# Side-chain replacements in a minibinder against an alpha/beta hydrolase

The surface covered by this 68-residue minibinder centred on an exposed beta strand of an alpha/beta hydrolase, flanked by loops and helices. A strand edge offers backbone hydrogen bonds to a partner, while the side chains around it offer surfaces for packing. All structures and binding outcomes described here were computed rather than measured.

Target sequence: MRETVVIVDGSEQPSTNLRDGLAQRWLILEPRLDDFTAGAEEQLAAAVGPLASGQYGLIGVSAGASVAIQHARRSPERVTALVLVAPLAIRPAGDALSGGATDLESSLGEIQCPTLVVFGQADTRVAPEAASIYRSRIPNCNIAFVYDAGHHIAAERPQALLNLVGDYLERRETFIVQNRSGAINP

Starting binder: MEEIEEKDFPFLKDFEKFPFLDDGMPIQVNFSKPDSDEDTIVYLFKYGGKYYAFSSEEAAYEFIESLE

This is the structural model for those sequences.
Amino acid sequence: MRETVVIVDGSEQPSTNLRDGLAQRWLILEPRLDDFTAGAEEQLAAAVGPLASGQYGLIGVSAGASVAIQHARRSPERVTALVLVAPLAIRPAGDALSGGATDLESSLGEIQCPTLVVFGQADTRVAPEAASIYRSRIPNCNIAFVYDAGHHIAAERPQALLNLVGDYLERRETFIVQNRSGAINP
Amino acid sequence: MEEIEEKDFPFLKDFEKFPFLDDGMPIQVNFSKPDSDEDTIVYLFKYGGKYYAFSSEEAAYEFIESLE
């Protein structure tokens, strides 16, 4: 029986290569959300509520990352692994998401599942210090960079992203997470 | 334990722009070698002004622990 992976894609270009590649192994659910602002997490929760298995991997891309973080925090029993791709969630570059930000950064410690955060090495829309914040606050967090990729990693380096995300989801699905990345140095 | 030099992995010269390497934890980097469609995965750690590359997360943490 295939496990479900839920994708919340907030990027301007659909991440079709990532979705299609992952669909080789997982049942993909990509709920249609009206936007990625207030109320978006409630729409996501409503869309995934009927899933019979009750559990799934969760991927948040770009603006979708903030929704994915909120869902993983609010439904820890549902989310088996969290993947954030070029996340516009905490400290984006410049003032694009100022003011209205909730305590999303301070709530990262509430995420209980293994988490992978993927950055494009050349990304100018995500503040560089965000990687250290995710690593320091999420208990079980791995950081990965895709070289020669900017903000639109799925479009710019599609095979690299697919391999990285797919390998992570497979390992977290079939292997006990060893106490090396989060527990040694929380 | 593997020590690498910047000339063997030119992408390393760009990593001085990212402060997260100062936290003492390895990071994963995916890159394509010239003339290859396959990605290479390394776990990087910076110590003493040098970069170290490991083929597994476990090896990187063993090195880091040996520094204490």

Initially, binder Gln28 and Asn30 paired with the target backbone at Ile143, Phe145 and Tyr147. Binder Phe11 and Phe31 rested against target Tyr147, Phe18 and Ile27 met target Phe145, and Asp39 formed a salt bridge with target Arg157. Throughout, residues numbered above 100 belong to the target and the others to the binder. Each mutant was compared with its parent, the best design up to that point.

## S32K

The S32K mutant was predicted to be a better binder than the parent and was carried forward. Loop residue Ser32 had hydrogen-bonded to target Arg157. Lysine instead lay against that arginine, while Asn30 gained a hydrogen bond to it and Gln28 reached Leu164. The added contacts may have outweighed the repulsion between two positive charges.

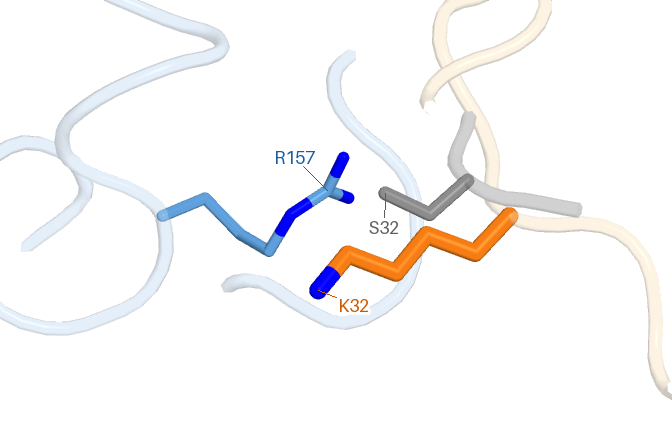
S32K beside target Arg157, with the old side chain in gray, the new one in orange and the target residue in blue. Each close-up shows one of several predicted models, with close polar atoms joined by dashes; the text follows the consensus of the predictions, so the two can differ.

## K17I

The modelled interaction of the K17I mutant lost much of the parent's strength. Lys17, in a loop, had only grazed target Pro128, yet the mutant could not be placed reliably on the target. So slight a contact did not explain the loss.

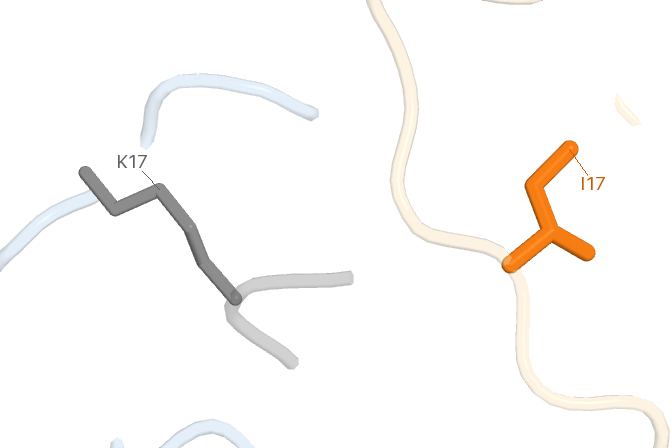
K17I, with the mutant laid onto the parent's pose and no target residue near enough to draw.

## D14R, F15Y, K17R and M25K

Together, D14R, F15Y, K17R and M25K severely impaired predicted binding, leaving no dependable model of the complex. In the parent's first helix, Asp14 had hydrogen-bonded to target Tyr147 and Phe15 had touched Phe145, while loop residue Met25 lay against Arg135. Reversing the charge at position 14 or bringing lysine near Arg135 could have been costly, but neither was tested alone.

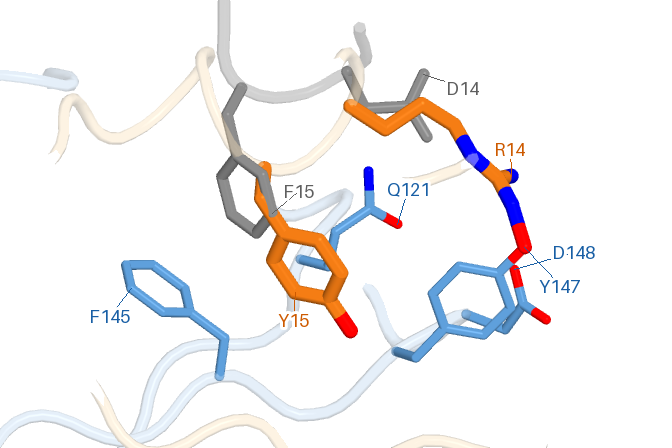
D14R and F15Y with target Gln121, Phe145, Tyr147 and Asp148.

## Q28M

The binder bearing Q28M was expected to stick to the target better than the parent, and took its place. This strand position kept its backbone bonds to target Ile143 and Phe145 and its contact with Ala144, but lost Leu164. The binder shifted, bringing Pro10 onto Tyr147 and Pro19 onto Ala131 and Phe145 at the expense of some other packing. A nonpolar side chain probably suited the neighbourhood of Ala144 better than an amide.

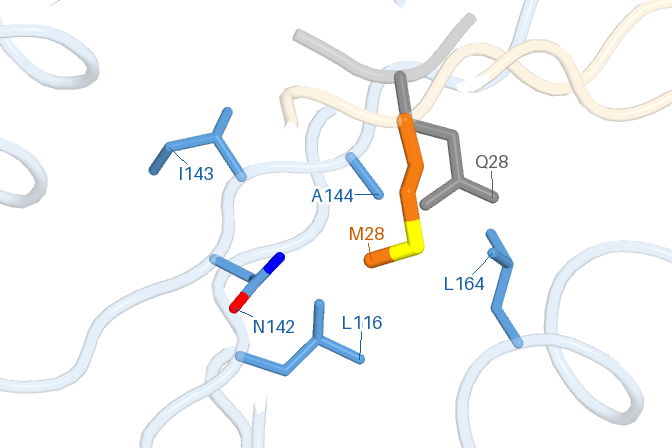
Q28M among target Leu116, Asn142, Ile143, Ala144 and Leu164.

## D14S, L21Q, D39Y and E57Y

With D14S, L21Q, D39Y and E57Y in place, the binder was predicted to underperform the parent badly, and its position became uncertain. The tyrosines removed two carboxylates that had formed salt bridges, Asp39 with target Arg157 and Glu57 with Arg171. The hydrogen bond from Asp14 to Tyr147 and the packing of Leu21 against Arg135 were also at stake, so no single replacement could be blamed.

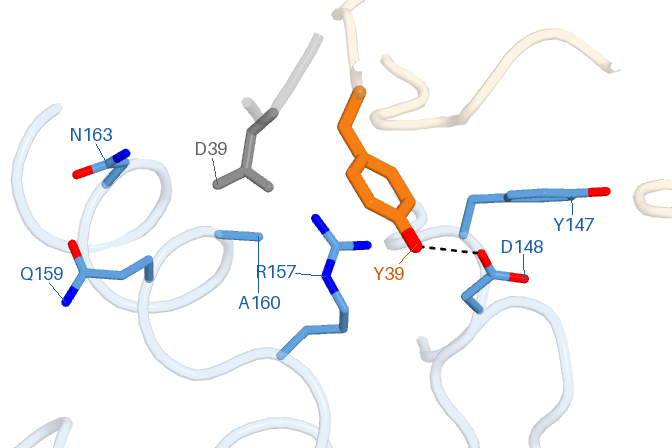
D39Y near target Tyr147, Arg157, Gln159 and Ala160.

## F18P

The affinity of the F18P mutant was estimated to be far lower than the parent's. Phe18 had reached from a loop to target Phe145, whereas proline made no lasting contact. The binder moved, and Pro10 and Pro19 lost packing too. Both the missing aromatic ring and proline's restricted backbone may have contributed.

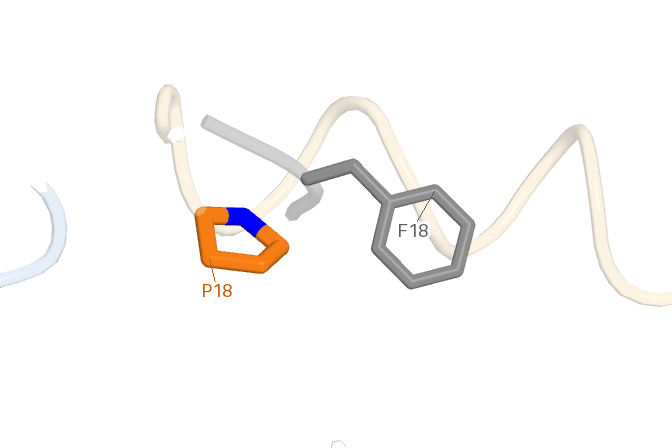
F18P, with the parent laid onto the mutant's pose and no target residue near enough to draw.

## F11M, F18P and M25Y

The mutant combining F11M, F18P and M25Y was computed to be a much worse binder than the parent, with no reliable placement. The original side chains had contacted target Tyr147, Phe145 and Arg135, respectively. Because F18P had been very damaging alone, this result said little about its companions.

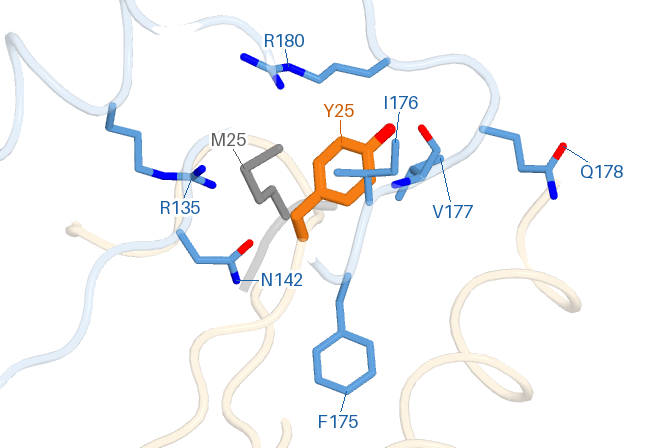
M25Y, with the mutant laid onto the parent's pose, near target Arg135, Asn142 and Phe175.

## F11M

The predicted interaction weakened greatly with F11M alone. Methionine in the first helix still touched target Tyr147, but the binder shifted, separating Pro10 from Tyr147 and Pro19 from Ala131. A flexible chain seemingly supported the tyrosine less well than a flat, rigid ring.

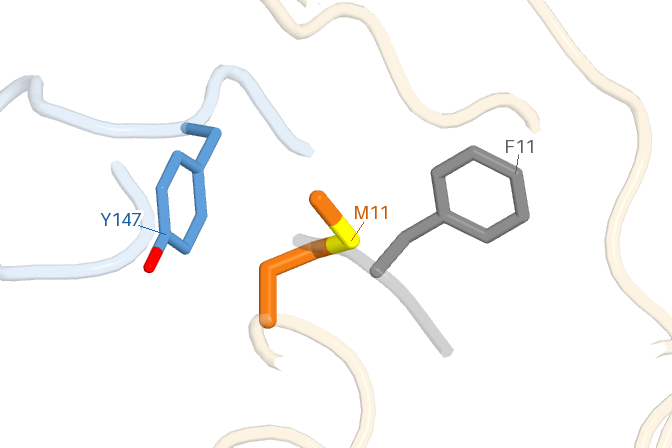
F11M beside target Tyr147.

## P19G

When introduced into the second helix, P19G impaired predicted binding. Pro19 had nestled against target Ala131, Ser132 and Phe145, with a backbone hydrogen bond to Arg135. Glycine held none of these contacts, and new packing by Phe15, Phe20 and Ile27 in the shifted complex did not compensate. Proline probably supplied both a compact surface and local rigidity.

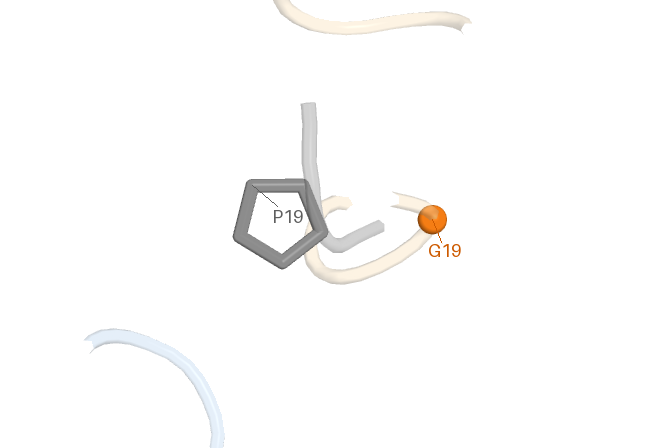
P19G, with the parent laid onto the mutant's pose and no target residue near enough to draw.

## P26L, M28K and N30H

The binder bearing P26L, M28K and N30H was expected to hold the target far less well than the parent, and no trustworthy complex emerged. All three positions had made backbone hydrogen bonds along the target segment from Asn142 to Tyr147. Lysine may have brought charge into nonpolar surroundings, and histidine may have broken the bond from Asn30 to Arg157, but their effects were not separated.

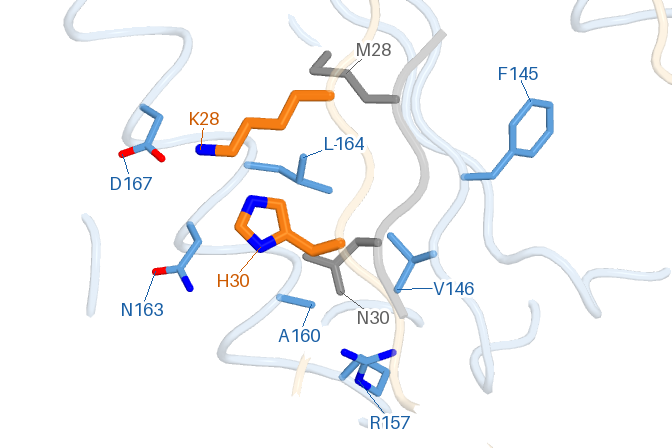
N30H and M28K, with the mutant laid onto the parent's pose, near target Phe145, Val146, Arg157 and Leu164.

## P26I

With P26I in place, the binder fell far short of the parent in predicted binding and could not be positioned with confidence. Pro26, just before the pairing strand, had made a backbone hydrogen bond to target Asn142. Its ring may have shaped the approach to that strand, which would also fit the loss seen in the mutant containing P26L.

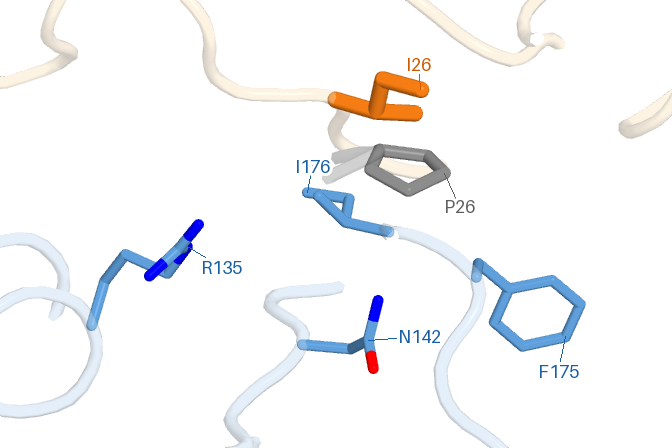
P26I with target Arg135, Asn142, Phe175 and Ile176.

## F20V, M25Y and M28I

The mutant carrying F20V, M25Y and M28I had a higher estimated affinity than the parent, and all three replacements were kept. Phe20 had lacked a stable contact, but in the shifted complex the smaller valine fitted against target Ala131, Ser132, Arg135 and Phe145, partly taking over from Pro19. Tyr25 hydrogen-bonded to the backbone of Gly182. Ile28, whose branched side chain suits strands, preserved the backbone pairing and the contact with Ala144. The gain could be assigned only to the group.

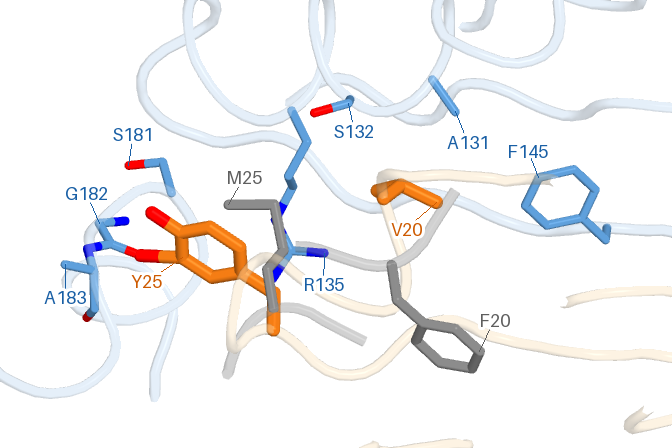
M25Y and F20V, with the parent laid onto the mutant's pose, near target Ala131, Ser132, Arg135, Phe145 and Gly182.

## I27V, F31W, D35G and S56T

The mutant with I27V, F31W, D35G and S56T was predicted to be a better binder and became the parent. On the strand, Val27 still met target Ile143 and Phe145, and Trp31 presented a larger ring to Tyr147. Loop positions 35 and 56 made no persistent contact before or after. A closer fit along the strand was plausible, but the contacts did not reveal the source of the gain.

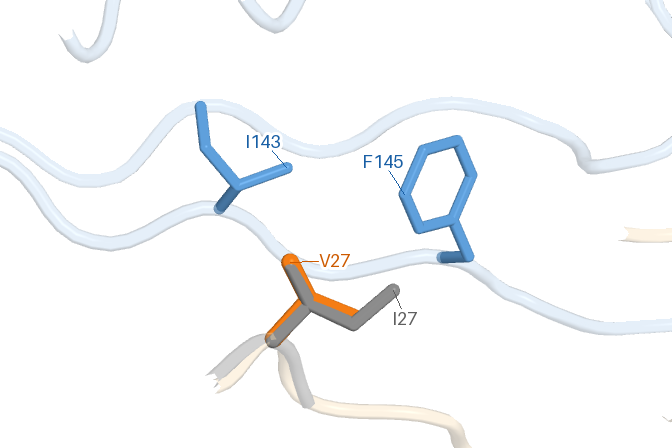
I27V beside target Ile143 and Phe145.

## P19W

The modelled interaction of the P19W mutant was much weaker than the parent's. Pro19 had by now settled against target Pro128 and Glu129, whereas tryptophan only brushed Pro128 and Ser132. The binder moved, Val20 left Phe145, and Asp23 lost its hydrogen bond to Ser132. As with glycine, the loss suggested a need for proline's particular shape.

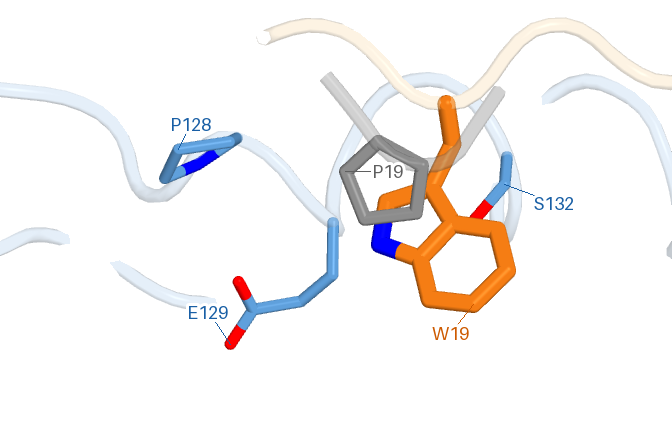
P19W with target Pro128, Glu129 and Ser132.

## P19E, D23E, V29T and E58L

Introduced together, P19E, D23E, V29T and E58L greatly impaired predicted binding. Neither glutamate maintained its predecessor's contacts, and Asp14 moved from target Tyr147 to Gln121. Thr29 gained a hydrogen bond to the backbone of Phe145, while Leu58 scarcely reached Ile184. The other Pro19 mutants made P19E a likely contributor, although it was not isolated.

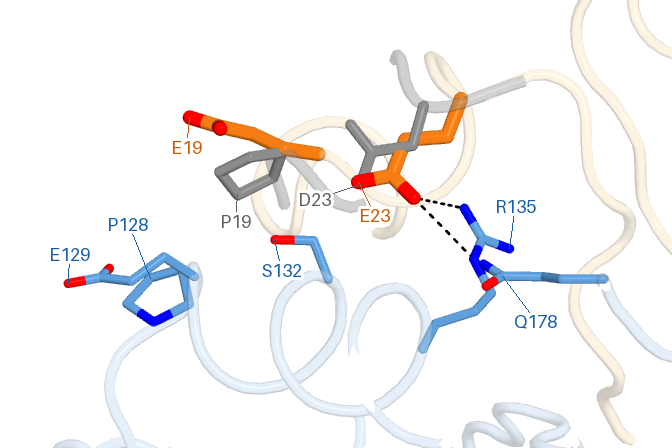
P19E and D23E near target Pro128, Glu129, Ser132 and Arg135.

## F11L

The binder bearing F11L was expected to stick less well than the parent. Leucine retained contact with target Tyr147, but Lys32 no longer lay against Arg157, and Glu57 lost a hydrogen bond to Asn142. Taken with F11M, this suggested that hydrophobicity alone could not substitute for the aromatic ring.

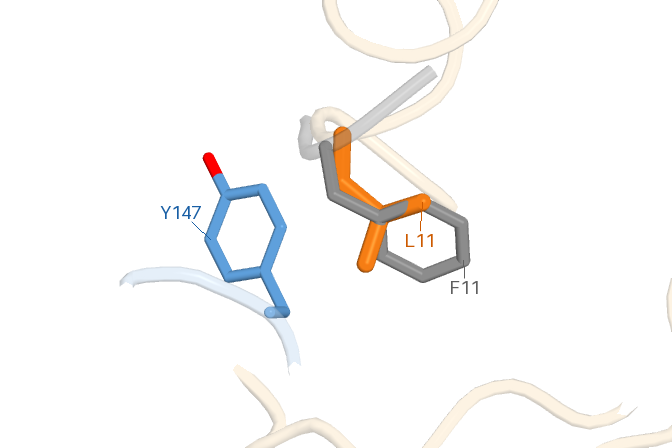
F11L beside target Tyr147.

## What the target favored

The best design was the mutant that added I27V, F31W, D35G and S56T. It also carried F20V, M25Y, Q28I (by way of methionine) and S32K, and was predicted to bind far better than the starting binder, with a confidently modelled interface.

Final binder: MEEIEEKDFPFLKDFEKFPVLDDGYPVIVNWKKPGSDEDTIVYLFKYGGKYYAFSTEEAAYEFIESLE

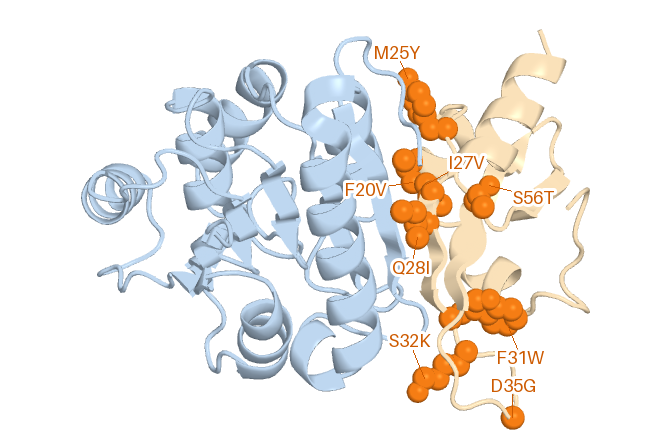
The final complex, with the target in pale blue, the binder in pale orange and side chains that differ from the start as orange spheres.

The predictions favored a binder strand paired through positions 28 and 30 with target Ile143, Phe145 and Tyr147, bearing nonpolar side chains at 27 and 28. Around it, they favored aromatic rings at 11, 15, 18 and 31 to cover Phe145 and Tyr147, with the most direct evidence for Phe11 and Phe18. The best design also set a small hydrophobic residue at 20 against Ala131 and Ser132, and kept polar links from Asp14 to Tyr147, Asp23 to Ser132, and Asn30 and Asp39 to Arg157. Lysine was preferred to serine at 32 despite the nearby positive charge.

The predictions disfavored removing the aromatic rings at 11 or 18, replacing the prolines at 19 or 26, and putting isoleucine at 17. They also argued for keeping the interface aspartates, though less firmly, since those were changed only alongside other residues.